# Mutating a helical minibinder against a DUF3830 family protein

The target was a bacterial protein of the DUF3830 family, or possibly one domain of it.

Target sequence: MKRIKISFIDEKVEAVAVLLEDKAPETCKCIWNVLEKPFENYAVHAMWTGRELSLGIPAEKFPNDEGLNIPPENQTVIPIPGDLIWNAYFPYQWQGNPKPVYDFGIFYGRESRLLLPVGWRPSNRFGEIVENLSKFAEVAARCQIEGRKRLRVERLEK

Its binding site consisted mostly of loops and strands, with aromatic and aliphatic side chains interspersed with polar groups. The binder was a 63-residue minibinder that laid two helices across this surface.

Starting binder sequence: GRGRLTREERRELRRQQIELFFEMMQLMFDGPENMSEEEQDEINRQIMELMRQFRQIMRQMQR

Predicted structure:
């Protein structure tokens, strides 16, 4: 089973997740390919869904906007702690970004709902954190007060 | 005076939440590779301001 490492760069706290390849094959294939090289970005704490960090994957990582072609797979609206959740948004969706938006969602705590002001958003559950969720969650929760934090996501070779 | 939310007040608070959501969608997903440290700090300040506005809306929704 393929594994990835998700690290708070500045806080030096990391978690390990497994990719749910049997349940979300196209999502996992696409994410794994993106991670041929690690990526870094700022994660933002969710305002509506609960205990989630939203981590944008730069659109340039998806040639020909291929992230928009990932079908519904293993979808949920009630993520649980440790779930990795995928969403993609078309350019200008909800008056948003002129480029596609690729949301690597990391749920770290209980009582979350994939419910946005624009309605319920069934989303692909493609991974789960299997190591160090507790400490990862402590840092993630601080984003509510401290603002964005830098994450690095990479393939875990061993 | 302070009272329960009317239907019109609740509708307005919901509209404000949707507008706030649209503003967040414009800010959340720019990559650090394309921005200076100063630009990143400015985006963080804008996001923290939107989070403050969100908390204000939620307090009003609890009336």
């Amino acid at each position: 089973m393929k594994r990835i490492k998700i690290s708070f760069i500045d806080e030096k706290v990391e978690a390990v997740a497994v990719l749910l390849e049997d349940k979300a094959p196209e999502t996992c294939k696409c994410i794994w390919n993106v991670l041929e090289k690690p990526f870094e970005n700022y994660a933002v704490h969710a305002m509506w869904t609960g205990r989630e960090l939203s981590l944008g994957i730069p659109a340039e990582k998806f040639p020909n906007d291929e992230g928009l072609n990932i079908p519904p797979e293993n979808q949920t609206v009630i993520p649980i702690p440790g779930d990795l959740i995928w969403n993609a948004y078309f350019p200008y969706q909800w008056q948003g970004n002129p480029k596609p938006v690729y949301d690597f969602g990391i749920f770290y705590g209980r009582e979350s709902r994939l419910l946005l002001p624009v309605g319920w958003r069934p989303s692909n559950r493609f991974g789960e954190i299997v190591e160090n969720l507790s400490k990862f969650a402590e840092v993630a929760a601080r984003c509510q007060i401290e603002g964005r934090k830098r994450l690095r996501v990479e393939r875990l070779e061993k | 005076g302070r009272g329960r939310l009317t239907r019109e007040e609740r509708r307005e608070l919901r509209r404000q939440q949707i507008e706030l959501f649209f503003e967040m969608m414009q800010l959340m997903f720019d990559g650090p590779e394309n921005m200076s440290e100063e630009e990143q700090d400015e985006i963080n300040r804008q996001i923290m301001e939107l989070m403050r506005q969100f908390r204000q809306i939620m307090r009003q929704m609890q009336r």

The binder's first helix ran past target W48, L116 to V118, and the loop around W94. Its second helix met target Y42, V44, M47 and R148. All structures and binding effects described here were inferred by computation, not observed in experiments. Each variant was compared with its parent sequence, the best design up to that point, and all mutations were in the binder.

1. For F21Y, the predicted binding verdict was strongly unfavorable. F21, on the first helix, had nestled among target W48, W94, L116, P117 and V118, whereas the tyrosine variant could not be placed reliably on the target. Tyrosine adds only a hydroxyl, so this nonpolar pocket probably lacked either room or a hydrogen-bond partner for it. The starting sequence remained the parent.

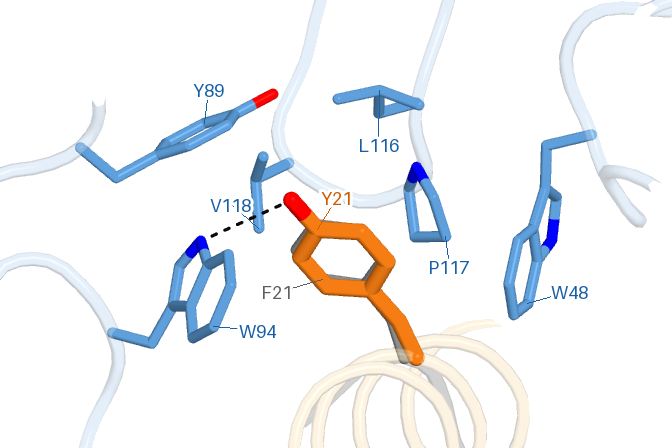
Binder mutation F21Y, with the old side chain gray, the new one orange, and target residues, including W48, W94 and P117, blue. Here and below, any dashes link polar atoms that lie close in one sampled model; some don't hold up in repeat predictions, and the text doesn't count them.

2. Once L20W, F21M, Q40H and M51A were introduced, the modelled interaction weakened sharply. In the parent, L20 had leaned on target W48, F21 had filled its pocket, Q40 had hydrogen-bonded to target R148, and M51 had covered target H45 and M47. No trustworthy complex emerged, so the loss could not be traced to one mutation, and all were discarded.

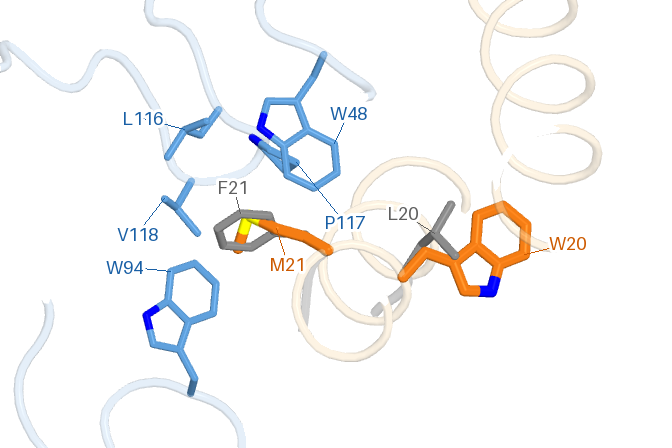
Binder mutations F21M and L20W beside target W48, W94 and L116 to V118.

3. For the binder carrying Q17D, predicted association was favored over the parent sequence. Q17, on the first helix, had hydrogen-bonded to target W48. Aspartate kept that bond and also packed against target W48 and P117, while binder M24 gained contact with the same tryptophan. The shorter side chain may have allowed a closer fit while still accepting a hydrogen bond. Q17D was carried forward.

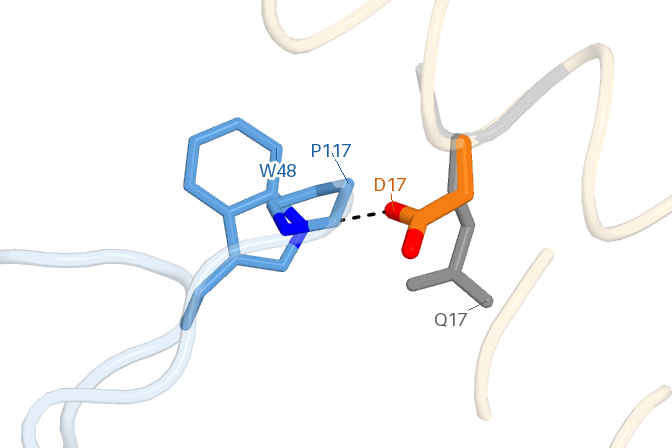
Binder mutation Q17D with target W48 and P117.

4. I'd call M28H with M51R a predicted winner for binding. In the parent, M28 on the first helix had only grazed target S54; histidine hydrogen-bonded to that residue's backbone and rested on target A43 and V44. On the second helix, R51 preserved methionine's packing against target H45 and M47 and added hydrogen bonds to the backbone of target H45 and A46. Both plausibly helped by pairing with backbone groups that methionine left unsatisfied, though neither was tested alone. Both entered the parent sequence.

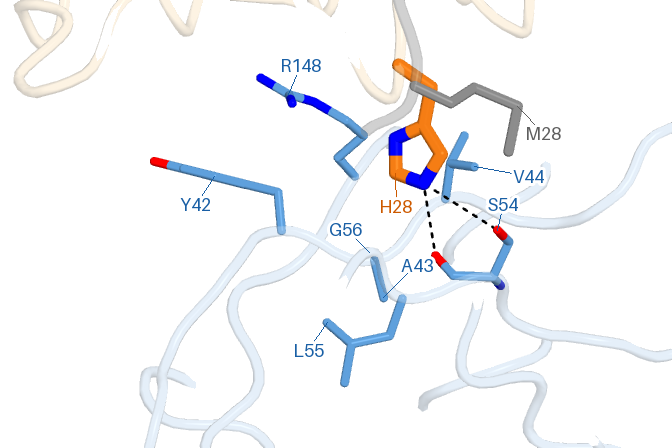
Binder mutation M28H among target residues including A43, V44 and S54.

5. With L20F and D30E made, recognition of the target was expected to deteriorate greatly. L20 had sat against target W48, which phenylalanine scarcely reached. D30, further along the first helix, had touched target N97 and P98, but glutamate found no lasting partner. Binder D17 also lost its packing on target W48, and binder Q26 its hydrogen bond to target Q95. A bulky ring at position 20 may have disturbed the helix's seating, but its effect was not isolated. Neither mutation was kept.

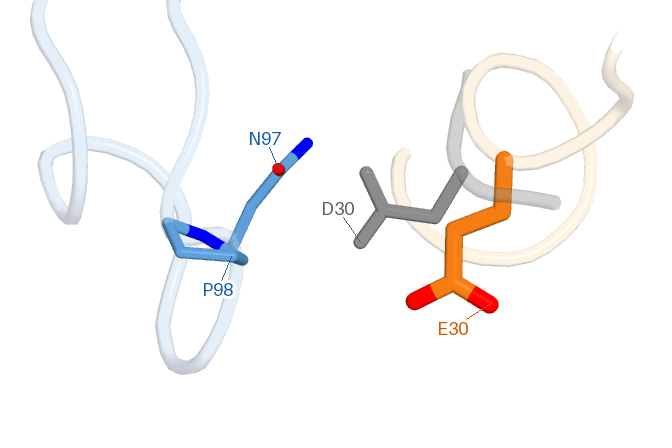
Binder mutation D30E near target N97 and P98.

6. Looking at Q26M, the computed binding verdict was neutral. Q26, on the first helix, had hydrogen-bonded to the backbone of target Q95, while methionine lay against neighboring G96. The new packing may have roughly offset the lost bond. The parent kept Q26.

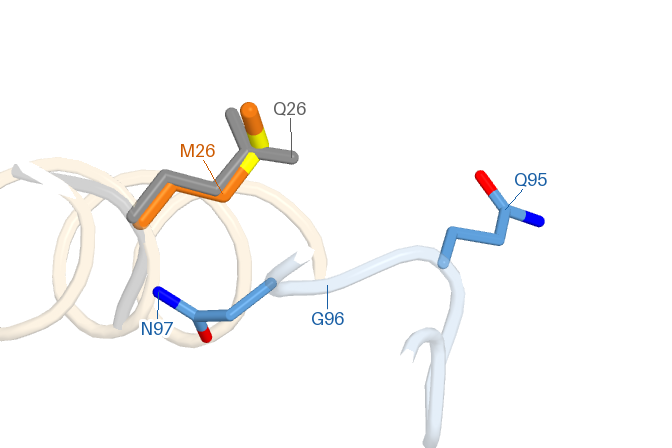
Binder mutation Q26M alongside target Q95, G96 and N97.

7. Once I18R, L20R, I43G and F54I were introduced, the predicted interaction became far weaker. I18 had contacted target P117, L20 target W48, I43 target R148, and F54 target M47 and W48. The variant had no dependable binding arrangement. Charges at nonpolar contacts, a helix-destabilizing glycine and the loss of an aromatic ring could each have contributed. The set was dropped.

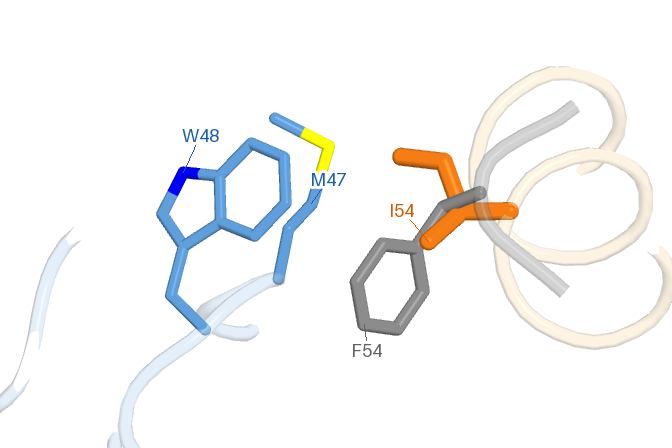
Binder mutation F54I with target M47 and W48.

8. For the binder carrying D30S, Q40L, N44Y and R51F, modelled association was heavily disfavored relative to the parent sequence. L40 and Y44 still touched target R148 but lost their predecessors' hydrogen bonds to it. F51 lay against target M47 and W48 without arginine's bonds to the target backbone. S30 gained a hydrogen bond to target N97, and binder E37 and D41 formed salt bridges with target R148, but these apparently did not make up for the second helix's lost bonds. The parent was unchanged.

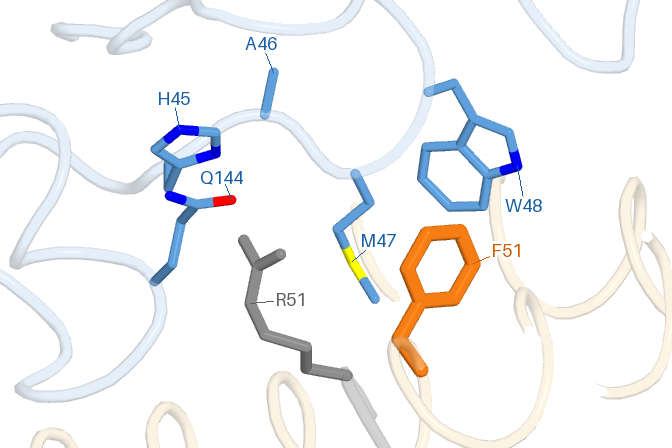
Binder mutation R51F beside target H45 to W48 and Q144.

9. I'd call the combination of L20I, I47V, L50I and F54H a predicted loser by a wide margin. Between them, the original residues had touched target V44, M47, W48 and R148, although L50 only brushed M47. None of the replacements held a steady contact. The binder shifted, and its N44 let go of target R148. Even conservative substitutions can reshape a packing surface, and isoleucine and valine suit helices less well than leucine, which may have mattered here. None was retained.

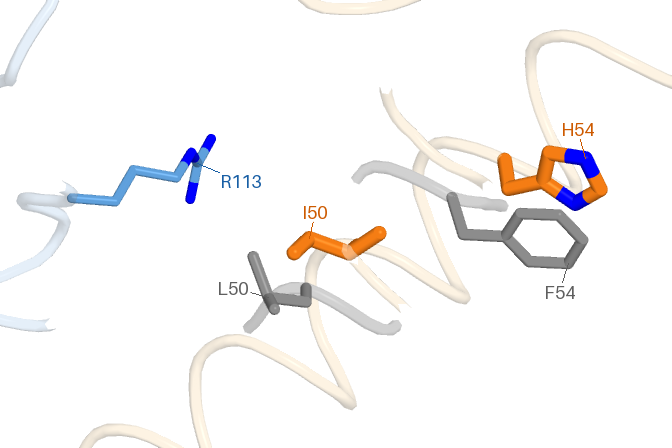
Binder mutations F54H and L50I with target R113, the old binder superimposed on the new pose.

10. With M24F and D30E made, recognition was expected to continue essentially unaltered. F24, on the first helix, touched target V44, M47 and W48 just as methionine had, and E30 kept contact with target N97 but not P98. The tolerance of D30E here suggested that L20F was the larger problem in variant 5. The parent stayed as it was.

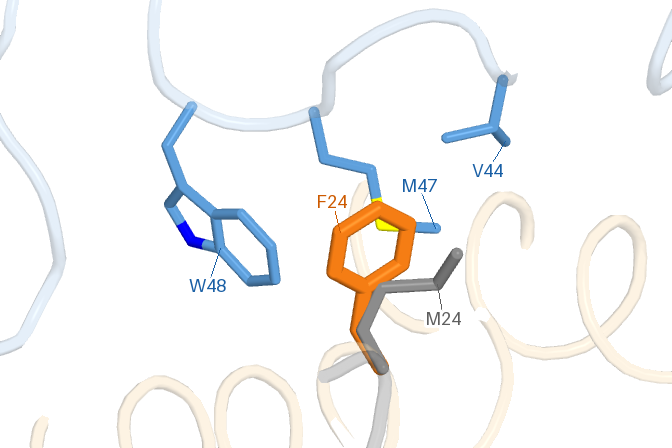
Binder mutation M24F against target V44, M47 and W48.

11. For D17K, L20F, I43L and L50F together, the predicted verdict was strongly unfavorable. D17 and L20 had both engaged target W48, I43 had rested on target R148, and L50 had skimmed target M47. Reversing the charge at position 17 and repeating L20F were plausible causes, but the complex was too uncertain to supply new contacts. The variant was set aside.

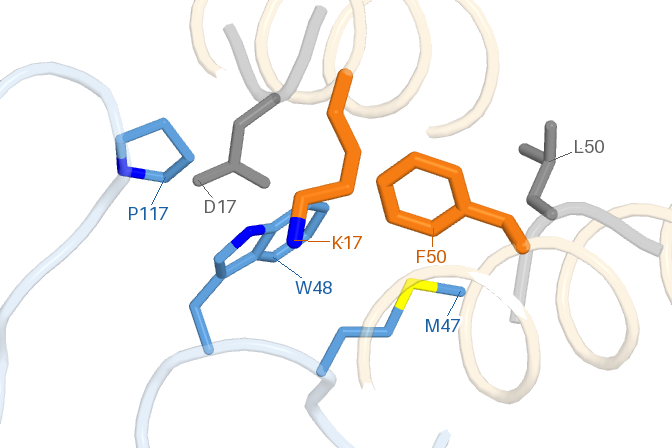
Binder mutations D17K and L50F near target M47, W48 and P117, the variant superimposed on the earlier design's pose.

12. Once Q26K, M35Q, Q40A and I47W were introduced, the modelled interaction strengthened. K26 preserved the hydrogen bond to the backbone of target Q95. In the binder's connecting loop, where M35 had lacked a stable partner, glutamine reached target Y42 and hydrogen-bonded to target R148. A40 gave up contact with that tyrosine but bonded to the arginine through its own backbone. W47 kept isoleucine's contacts with target V44 and R148 and extended to target M47, while binder M24 lost touch with target V44 and M47. The broader ring and newly engaged loop may both have helped, though their effects were not separated. All four mutations were carried forward.

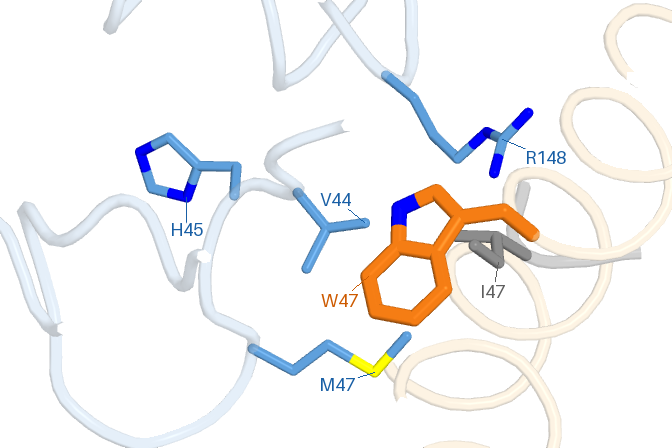
Binder mutation I47W among target V44, H45, M47 and R148.

13. For the binder carrying F21L and F29L, predicted association fell far below that of the parent sequence. L21 stayed in the pocket, touching target W94 but no longer L116. F29, late in the first helix, had covered target G56, V101 and D103, and leucine held none of them. Binder K26 also lost its bond to target Q95. Leucine probably lacked the reach and flat face needed at one or both positions, and both phenylalanines stayed.

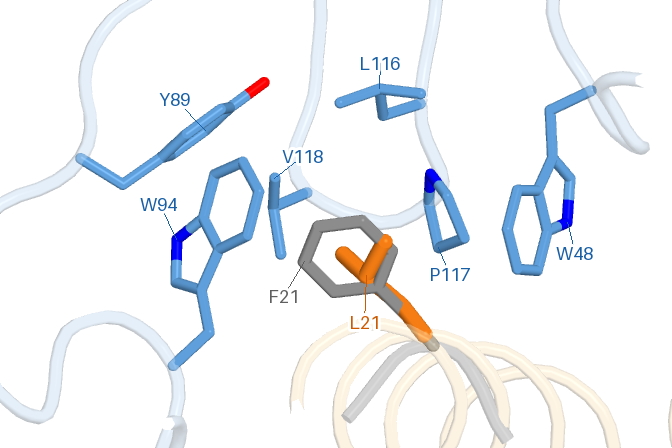
Binder mutation F21L with target residues including W48, W94, L116 and V118.

14. I'd call L20M with I43T a predicted loser for binding. M20 still met target W48 and T43 still met target R148, so the direct contacts did not explain the decline. Elsewhere, binder F22 lost target G96 and V118, and binder Q35 lost target Y42, hinting at a subtle change in seating. Neither mutation was adopted.

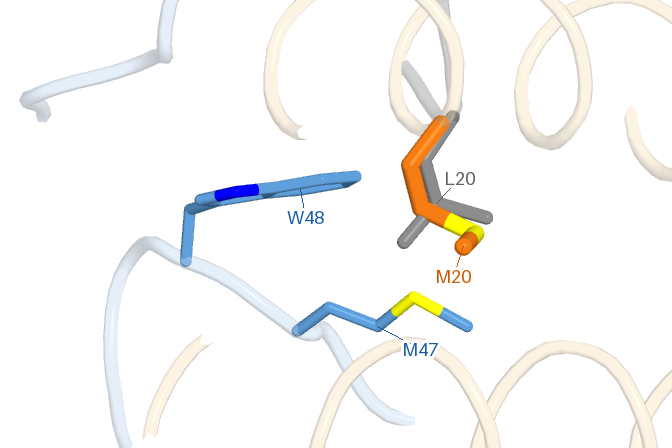
Binder mutation L20M next to target M47 and W48.

15. With F21I made, recognition was expected to deteriorate severely. Phenylalanine had spanned target W48, L116, P117 and V118, but isoleucine reached only W48. Binder D17 also lost its hydrogen bond and packing. Together with F21Y, this suggested that the pocket selected for shape as well as nonpolar character. F21 was retained.

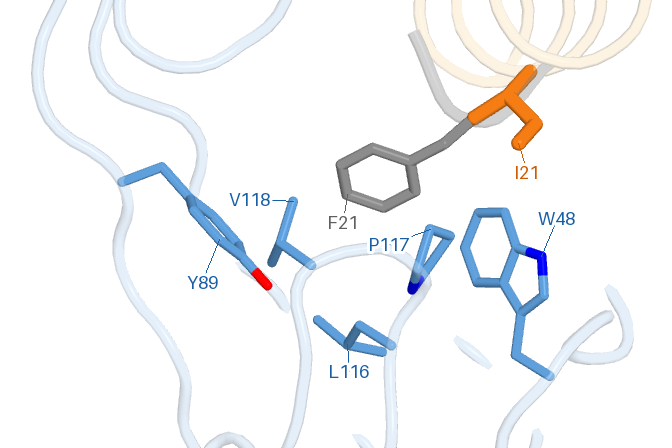
Binder mutation F21I with target W48, Y89 and L116 to V118.

16. Looking at F54D, the computed binding verdict was unfavorable. At this second-helix position, aspartate still touched target M47 and W48 and even added a hydrogen bond to W48. However, binder D17 and L20 both lost their packing against that tryptophan. The new bond probably could not repay the cost of replacing a broad nonpolar ring with a charge. The parent kept F54.

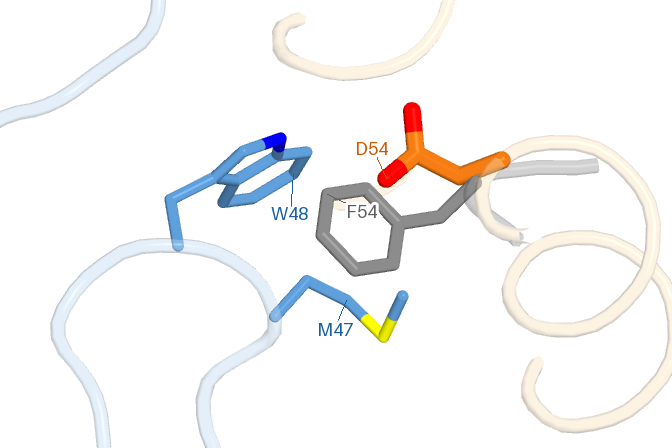
Binder mutation F54D beside target M47 and W48.

The best design overall was variant 12, which carried Q17D, Q26K, M28H, M35Q, Q40A, I47W and M51R. It was predicted to bind far better than the starting design, and its interface was modelled with confidence.

Final binder sequence: GRGRLTREERRELRRQDIELFFEMMKLHFDGPENQSEEEADEINRQWMELRRQFRQIMRQMQR

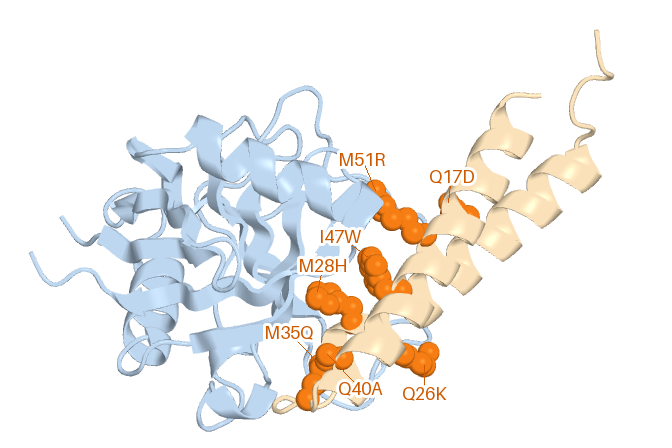
The whole final complex, with the target pale blue, the binder pale orange, and side chains that differ from the start as orange spheres.

The predictions favored a binder with a closely fitted nonpolar center. The clearest preference was for phenylalanine at position 21, against target W48 and L116 to V118. F54 was preferred over target M47 and W48, while evidence from combined mutations supported L20 beside target W48 and F29 over target G56, V101 and D103.

Around that center, the predictions favored side chains that both packed and hydrogen-bonded: D17 at target W48, H28 and R51 together at the target backbone, and Q35 at target Y42 and R148, the last as part of a set with K26, A40 and the broad ring of W47. Binder positions 24, 26 and 30 tolerated some change. The changes to avoid, as modelled, were a hydroxyl or an aliphatic side chain at position 21, aspartate at 54, and combinations that replaced L20 or stripped the second helix of its hydrogen bonds to the target.